# Mutations in an antibody Fv directed at a phage tail assembly chaperone

The target was a phage tail assembly chaperone from Pseudomonadota, or possibly one domain of it. The site comprised a short loop and an adjoining helical surface, largely hydrophobic with a few charged residues. All structures and outcomes were computed rather than measured, so every effect on binding is a prediction.

Target sequence: MTNVTITPSEQIIKAATKELVVDDALGRKITLRKPSPLANLDFAKAAGGSELNMLYLAEVAHLKFVCAIDGEPVPTPASEAQLRALYQRLGEEGNEAAQRGVAASFINVATSESELKNS

Starting Fv: VH: QVQLVESGGGVVRPGRSLRLSCAASGFTFSEYDMNWVRQAPGKGLEWVAYIMQGELFPYYRDSVKGRFTISRDDSKNTLYLQMNSLRTEDTAVYYCAREDLRRENGKLTLHGLDVWGLGTTVTVSS VL: DIVMTQSPLSLSVTPGEPASISCRSSQSLLYNGDQNLLDWYLQKPGHSPQLLIYLASDRFSGVPDRFSGSGSGTEYTLKISRVEAEDVGVYYCMQGLRVRSTFGQGTKLEIK

The two are predicted to dock like this:
């Protein structure tokens, strides 16, 4: 069972802006958003480019979606140093919450579209 | 029963396009990373492309980058490979393969390409 | 890309005898000091590849215990303690360290 609680007004705002806010176990609010094409390119380079490790990618992929912590803007990491700094700043609690939020909001979930077409 | 079945192969001339499909059944397709792997006649296995769950992070071998596009439609439990500007060296049997990545007690482990499709044959000849 | 080199490329074995296949990588496959990201696959004649060993030494579900994997870093070995007729096919090692995976050339195992 997830520890994320989303109020109805947060769900509406999320839908309109394509942002998700999750709470971590330390009570911080982590805002997630789909990165721009340029930010996504910069992140791929920061994560190792053509030498990107599979497990490393799986462990840090959520970081490109982090755009704010407690309302303070966070730029998408564009270097390995920035990527590692954000990972450390989030810590165990922040990384876990962001990973959950990315999985819940930015992974393609097919069920609702199929149901709408068949109803 | 966990299964992957490819389709869409055929015989085409160089410069043409084909779209391969890989139909998944017996497991929650959206939870898995997916790969295309090919095998030229009489040759070994060659990785072609990868896509993360959620349609994230498509990666390609250099020889197909810019010509091939991997994609997935989780609502149809289907992986795709759009192959444009086909060349004779693209002639191969194409397999889709499921990647088993697990997180247990916070630790990620990679358990290999545990499910393979039956393969679909692409022949590019003049 | 990480180059994977197998030896031998062909192996002819009397039934009941052991077999050994080597795989060397151009770079260490050890991730985070604790996972050697090396898989072994078997492709039987006319069939798709199947996973035998992952993480260098872990047997995939249903793989007989006569198959064992070992190695670390840049050198890996697949051993079959007693070759049986159904073991015929081509064996591939693969590195899973990088998203851009690479296979060895394959080792064809035949019965003498």
């Amino acid at each position: 069972m997830t520890n994320v609680t989303i109020t109805p007004s947060e769900q509406i705002i999320k839908a309109a802006t394509k942002e998700l806010v999750v709470d971590d176990a330390l009570g911080r609010k982590i805002t997630l958003r789909k990165p721009s094409p340029l930010a996504n390119l910069d992140f791929a380079k920061a994560a190792g480019g053509s030498e990107l490790n599979m497990l490393y990618l799986a462990e840090v992929a959520h970081l490109k979606f982090v755009c704010a912590i407690d309302g303070e803007p966070v730029p998408t990491p564009a270097s390995e140093a920035q990527l590692r700094a954000l990972y450390q700043r989030l810590g165990e609690e922040g990384n876990e919450a962001a990973q959950r939020g990315v999985a819940a909001s930015f992974i393609n979930v097919a069920t609702s579209e199929s149901e709408l077409k068949n109803s | 029963q966990v299964q992957l079945v490819e389709s869409g192969g055929g015989v085409v001339r160089p410069g043409r396009s084909l779209r391969l499909s890989c139909a998944a059944s017996g497991f929650t397709f959206s939870e898995y990373d997916m790969n295309w792997v090919r095998q030229a006649p009489g040759k070994g296995l060659e990785w072609v492309a990868y896509i993360m769950q959620g349609e994230l992070f498509p990666y390609y071998r250099d020889s197909v980058k810019g010509r091939f596009t991997i994609s997935r439609d989780d609502s149809k439990n289907t992986l795709y490979l759009q192959m444009n500007s086909l060349r004779t060296e693209d002639t191969a049997v194409y397999y889709c393969a499921r990647e088993d990545l697990r997180r247990e007690n916070g630790k990620l482990t990679l358990h290999g390409l545990d499910v393979w499709g039956l393969g679909t044959t692409v022949t590019v000849s003049s | 890309d990480i180059v994977m080199t197998q030896s031998p490329l062909s192996l002819s074995v009397t039934p009941g005898e052991p077999a050994s296949i080597s795989c060397r990588s151009s770079q260490s496959l050890l991730y985070n000091g604790d996972q050697n990201l090396l898989d072994w696959y078997l492709q039987k004649p006319g069939h798709s590849p199947q996973l035998l060993i992952y993480l260098a030494s872990d047997r995939f579900s249903g793989v007989p215990d006569r198959f064992s994997g070992s190695g670390s870093g840049t050198e890996y070995t697949l051993k079959i303690s007693r070759v049986e007729a159904e073991d015929v096919g081509v064996y591939y090692c693969m590195q899973g360290l990088r998203v851009r995976s690479t296979f060895g050339q394959g080792t064809k195992l035949e019965i003498k």

The prefixes H: and L: mark the antibody's heavy and light chains, and unprefixed residues belong to the target. Numbering is sequential along each chain.

Initially, CDR-H2 lay against the helical surface around Leu57, CDR-H3 reached Met54 and Glu59, CDR-L1 covered Leu55 and Tyr56, and CDR-L3 followed Ser50 to Met54.

## H:Tyr59 to Leu and H:Arg103 to Val

Mutating H:Tyr59 to Leu together with H:Arg103 to Val caused a large predicted loss. The tyrosine had packed against Leu52, and the arginine had formed a salt bridge with Glu59. The mutant could not be placed reliably on the target, and either substitution may have been responsible. The starting Fv remained the working design.

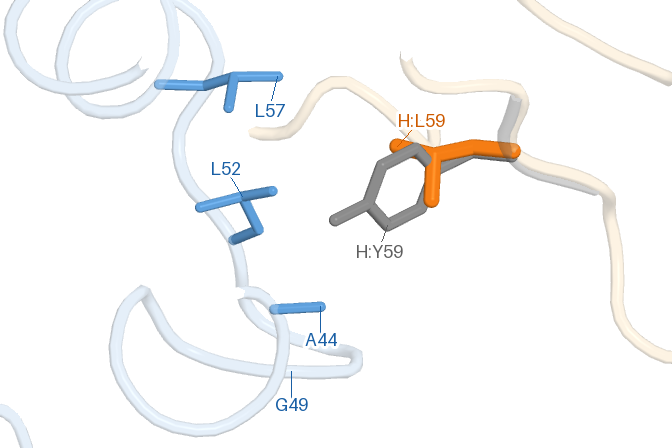
H:Tyr59 to Leu, overlaid on the earlier pose near Leu52 and Leu57, with the old side chain gray, the new one orange and target residues blue. Here and below, any dashes link polar atoms that lie close in one sampled model; the description keeps to bonds found in a majority of the models.

## H:Phe57 to Trp

H:Phe57 to Trp left predicted affinity about the same and was not kept. The larger ring retained Phe43, Leu57 and Lys64 but lost Ala61, while L:Arg98 gained a hydrogen bond to Asn53. Extra aromatic surface apparently offered no advantage.

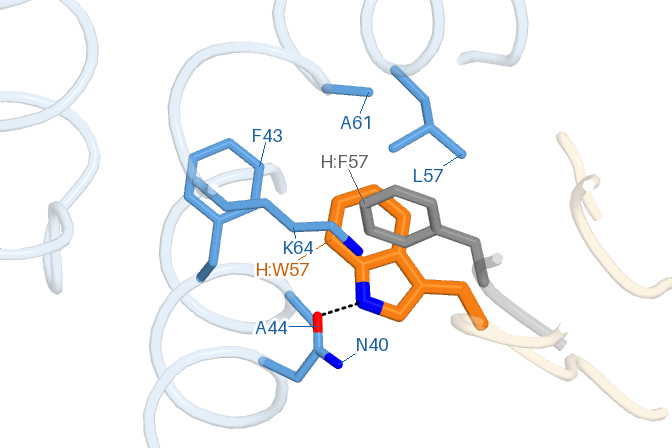
H:Phe57 to Trp, with Phe43, Leu57, Ala61 and Lys64.

## L:Leu97 to Trp

The L:Leu97 to Trp mutant matched the working design in silico and was set aside. Tryptophan preserved the packing against Asn53 and the backbone hydrogen bond with Met54. Its backbone also bonded to Asn53, but L:Arg98 lost its hydrogen bond to the Glu51 backbone, possibly offsetting that addition.

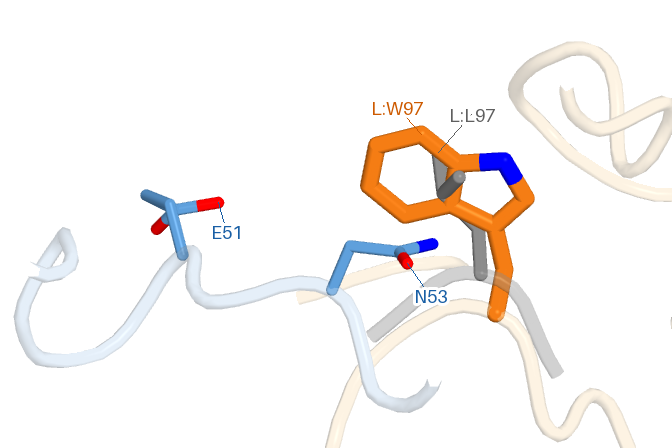
L:Leu97 to Trp, beside Glu51 and Asn53.

## H:Tyr59 to Arg

With H:Tyr59 to Arg, predicted affinity fell, and tyrosine was retained. Whereas the ring had rested on Leu52, arginine only grazed Ala47, Gly48 and Leu57. L:Leu97 also lost its Asn53 contact and its backbone bond with Met54. New contacts elsewhere, including a salt bridge from L:Arg98 to Glu51, did not compensate. A flexible, charged side chain was probably a poor replacement for a ring covering leucine.

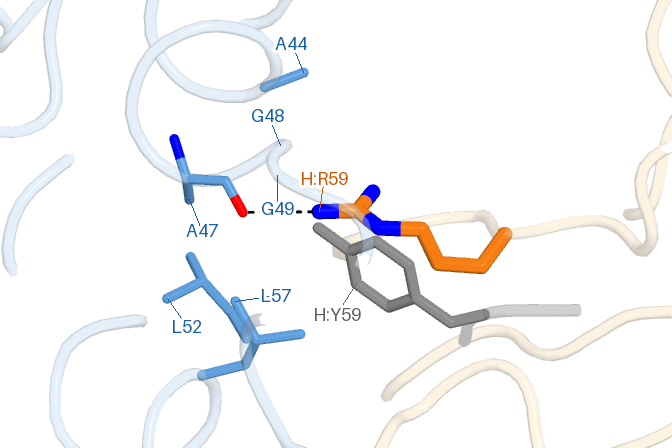
H:Tyr59 to Arg, with Ala47, Gly48, Leu52 and Leu57.

## H:Pro58 to Glu

H:Pro58 to Glu outperformed the working design in silico and was carried forward. Neither residue touched the target consistently, but the neighbors shifted: H:Tyr59 gained Leu57, H:Phe57 gained Ala47, and H:Met52 exchanged Ala61 for Ala58. CDR-L3 gave up packing against Asn53 and Ser50. The benefit was presumably indirect, perhaps because removing the rigid proline let CDR-H2 settle differently.

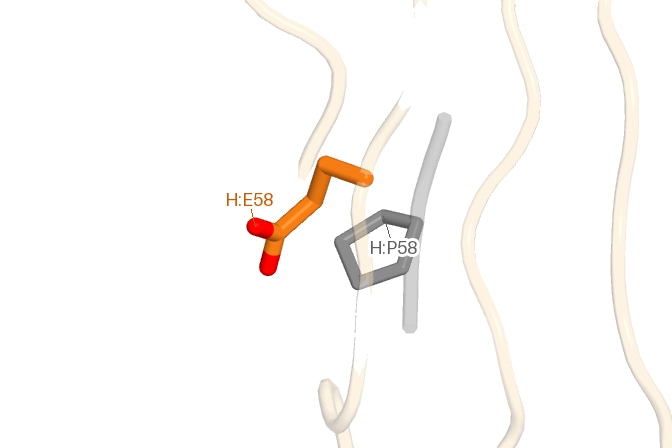
H:Pro58 to Glu, with no target residue near enough to be drawn.

## H:Leu108 to Asn

Changing H:Leu108 to Asn in CDR-H3 was neutral by the score, so leucine stayed. Packing against Ala58 and Glu59 gave way to a hydrogen bond with Glu59, while H:Leu110 gained Leu55 and H:Met52 lost Ala58. Polar and nonpolar contacts seemed about equally useful beside this acidic residue.

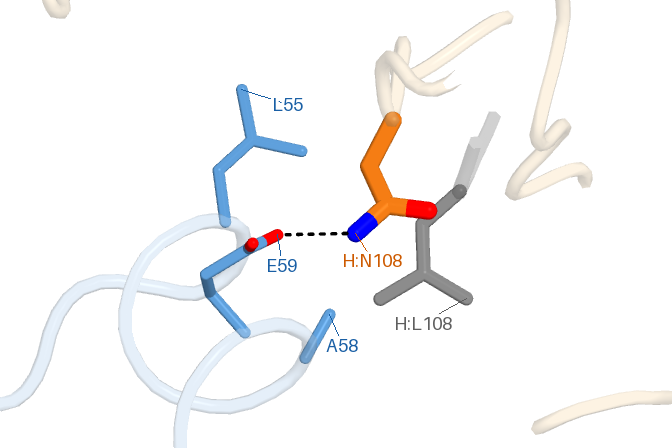
H:Leu108 to Asn, near Leu55, Ala58 and Glu59.

## H:Leu110 to Ile

The H:Leu110 to Ile mutant underperformed in silico and was discarded. Isoleucine maintained this CDR-H3 position's contact with Met54 and added Leu55, so the contacts did not explain the result. Branching closer to the backbone may have suited the loop less well.

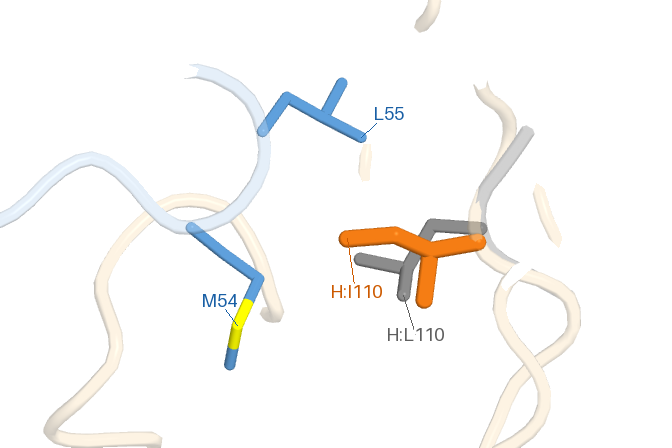
H:Leu110 to Ile, beside Met54 and Leu55.

## H:Phe57 to Trp alongside H:Glu58

Retested with H:Glu58 present, H:Phe57 to Trp again produced no clear predicted change and was dropped. Tryptophan kept Phe43, Ala47, Leu57 and Ala61, reached Ala44, and formed a hydrogen bond to the Leu57 backbone. H:Met52 lost Leu57, however, which may have canceled any benefit.

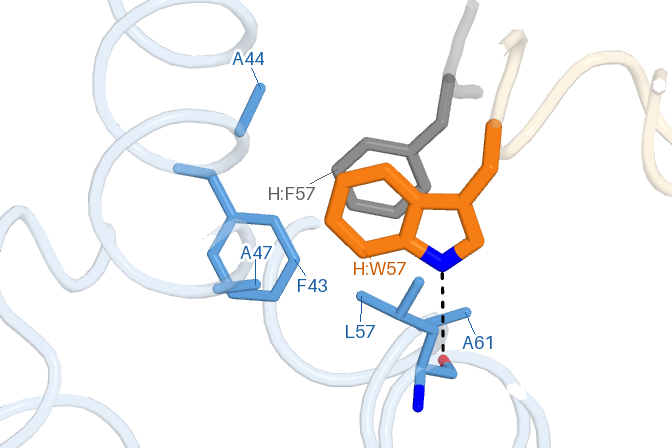
H:Phe57 to Trp, with Phe43, Ala44, Ala47, Leu57 and Ala61.

## L:Leu97 to Tyr

Predicted affinity held steady with L:Leu97 to Tyr, which was not adopted. The backbone bond with Met54 persisted and the tyrosine backbone also bonded to Asn53, while H:Phe57 lost Ala47. As with tryptophan here, the result suggested that this position worked mainly through its backbone.

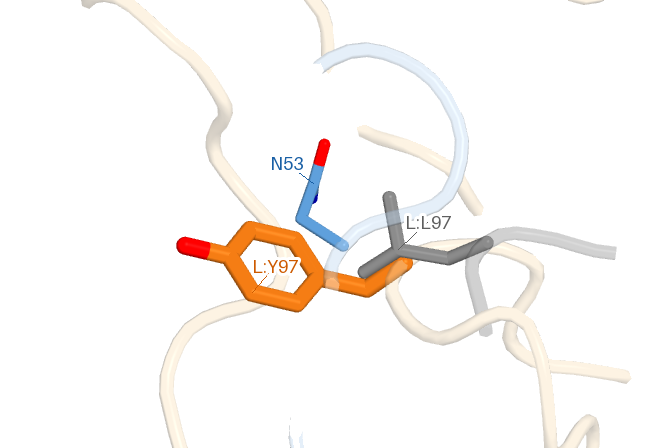
L:Leu97 to Tyr, next to Asn53.

## H:Glu99 to Leu

H:Glu99 to Leu in CDR-H3 gave a predicted gain and entered the working design. Glutamate had by then only brushed Met54, whereas leucine packed against it. Nearby, H:Leu110 gained Leu55, L:Leu97 regained Asn53, H:Met52 returned from Ala58 to Ala61, and H:Phe57 lost Ala47. Nonpolar methionine probably favored an uncharged neighbor over a carboxylate, which is costly to shield from water.

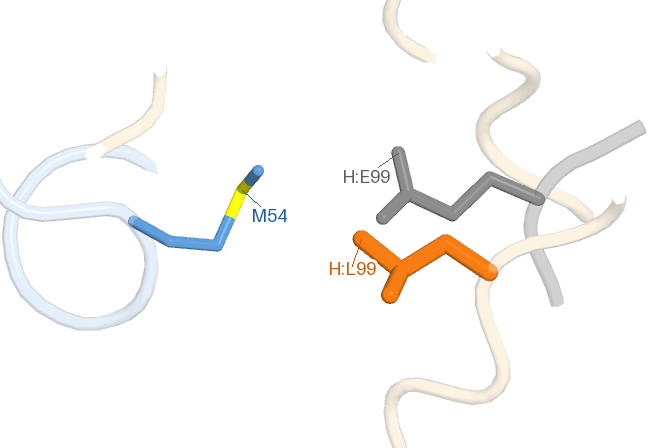
H:Glu99 to Leu, beside Met54.

## H:Leu56 to Met and H:Phe57 to Glu

The mutant combining H:Leu56 to Met with H:Phe57 to Glu was superior by the score and became the working design. Methionine kept the Phe65 contact and the backbone hydrogen bond to Lys64, and its longer chain reached Val102. Glutamate gave up Ala44 and Ala61 but still lay against Phe43 and Leu57, and it replaced packing against Lys64 with a salt bridge. L:Val99 also gained Leu57. Both hydrophobic reach and charge pairing plausibly helped, but neither mutation was tested alone.

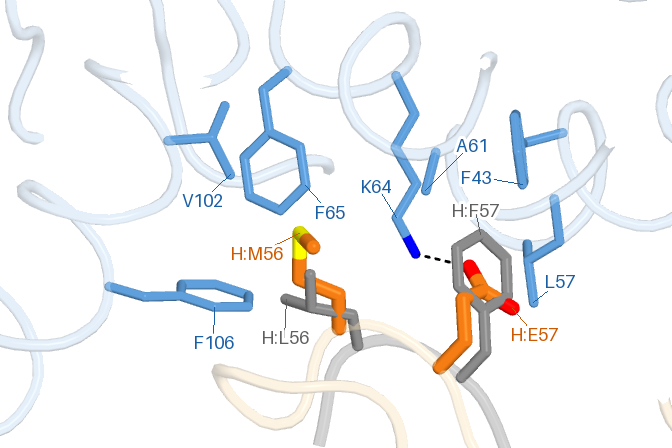
H:Leu56 to Met and H:Phe57 to Glu, with Phe43, Leu57, Lys64, Phe65 and Val102.

## H:Leu101 to Ile

H:Leu101 to Ile made little difference in silico and was not retained. Leucine had skimmed Leu55 and Ala58, while isoleucine packed against Met54 and Leu55. Because H:Leu110 lost Met54, packing seemed merely redistributed within CDR-H3.

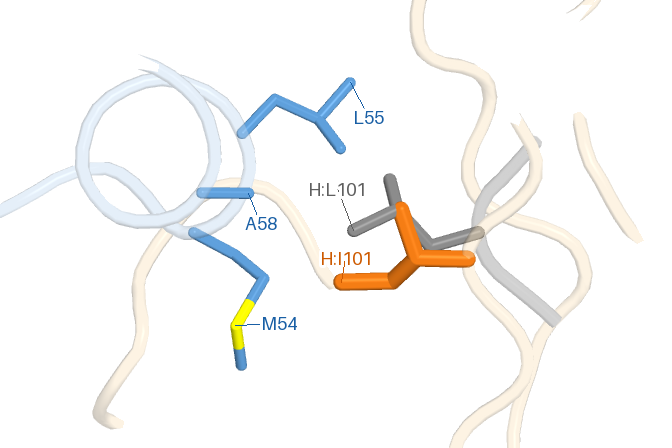
H:Leu101 to Ile, near Met54, Leu55 and Ala58.

## L:Tyr31 to Trp

The L:Tyr31 to Trp mutant scored level with the working design, which stood unchanged. Tryptophan still contacted Asn53 and Leu55 but traded a hydrogen bond to the Tyr56 backbone for packing against that residue. Added heavy-chain contacts with Ala61 and Ile107 brought no evident net benefit.

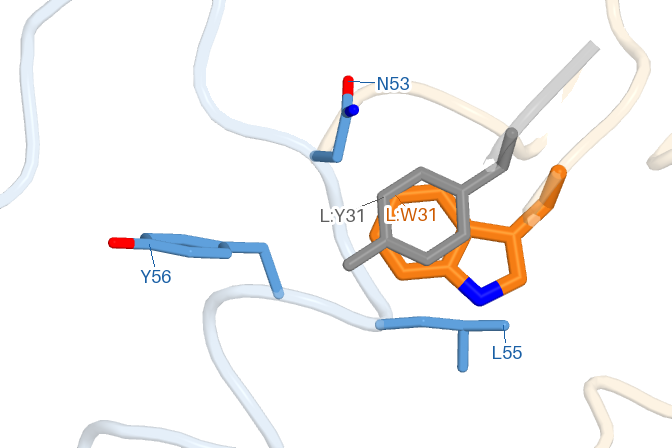
L:Tyr31 to Trp, with Asn53, Leu55 and Tyr56.

## H:Leu99 to Tyr

H:Leu99 to Tyr brought neither a predicted gain nor a loss, and leucine was kept. Both side chains packed against Met54, suggesting that uncharged packing surface mattered more here than exact shape.

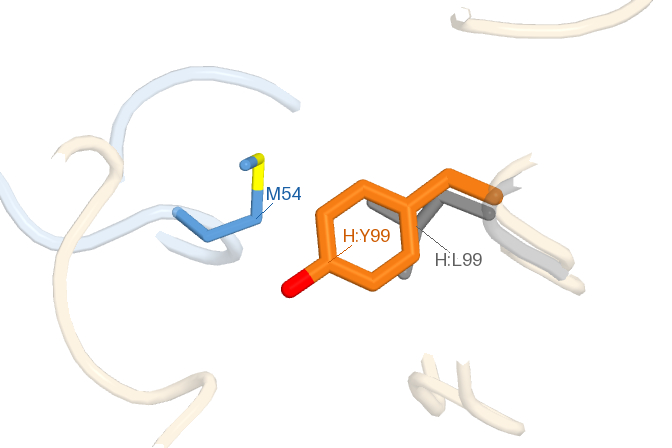
H:Leu99 to Tyr, next to Met54.

## H:Gly54 to Leu

After H:Gly54 to Leu, predicted affinity was essentially unchanged, so glycine remained. Glycine had scarcely reached Phe106, whereas leucine packed against Ala103 and Phe106, and H:Met56 gained Ala61. Covering more of this hydrophobic patch appeared to add little.

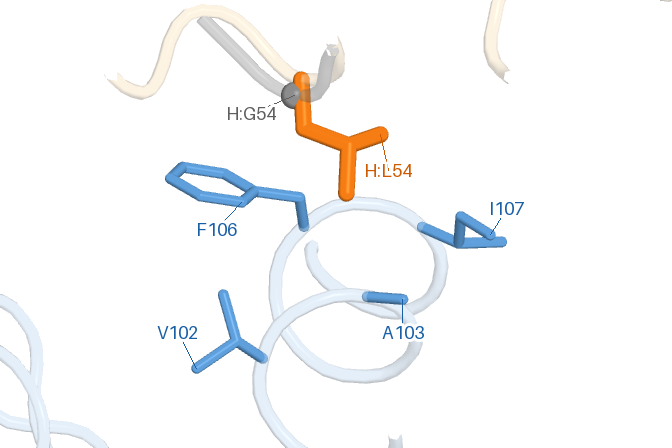
H:Gly54 to Leu, with Val102, Ala103, Phe106 and Ile107.

## The final design

The best design carried H:Leu56 to Met, H:Phe57 to Glu, H:Pro58 to Glu and H:Glu99 to Leu, with the light chain unchanged. It far outperformed the starting Fv in silico, and its interface was modeled with moderate confidence.

Final Fv: VH: QVQLVESGGGVVRPGRSLRLSCAASGFTFSEYDMNWVRQAPGKGLEWVAYIMQGEMEEYYRDSVKGRFTISRDDSKNTLYLQMNSLRTEDTAVYYCARLDLRRENGKLTLHGLDVWGLGTTVTVSS VL: DIVMTQSPLSLSVTPGEPASISCRSSQSLLYNGDQNLLDWYLQKPGHSPQLLIYLASDRFSGVPDRFSGSGSGTEYTLKISRVEAEDVGVYYCMQGLRVRSTFGQGTKLEIK

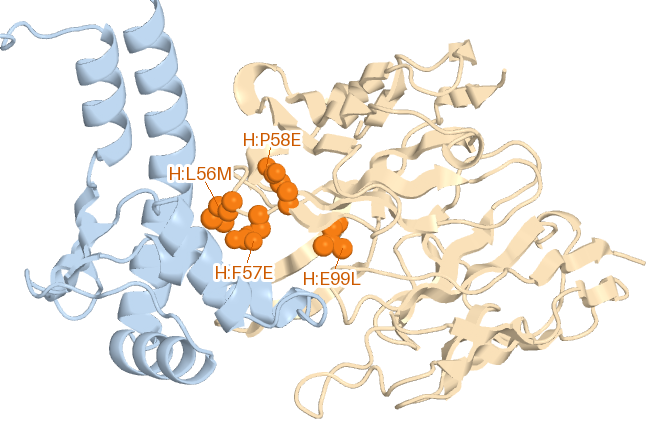
The final complex, with the target pale blue, the binder pale orange and side chains that differ from the start as orange spheres.

## What the predictions favored against this target

The predictions favored uncharged packing around Met54 and Leu55, with leucine or tyrosine at H:99 and leucine at H:110. Hydrophobic H:Tyr50, H:Met52 and H:Tyr59 covered Leu57, and H:Tyr59 also covered Leu52. Flexible, nonpolar H:Met56 near Phe65 and Val102 was favored jointly with acidic H:Glu57 facing Lys64. Glutamate was preferred over proline at H:58, despite making no steady contact.

The light chain supplied backbone hydrogen bonds from L:97 to Met54 and from L:99 to Leu52, plus an aromatic ring at L:31 beside Leu55. H:Arg103 paired with Glu59, although its contribution was never isolated.

The changes to avoid, by these predictions, were arginine at H:59, glutamate at H:99, isoleucine at H:110 and especially leucine at H:59 combined with valine at H:103. Larger side chains at H:54, H:57, L:31 and L:97 were tolerated but gave no predicted gain, so added contacts alone were a poor guide to improvement.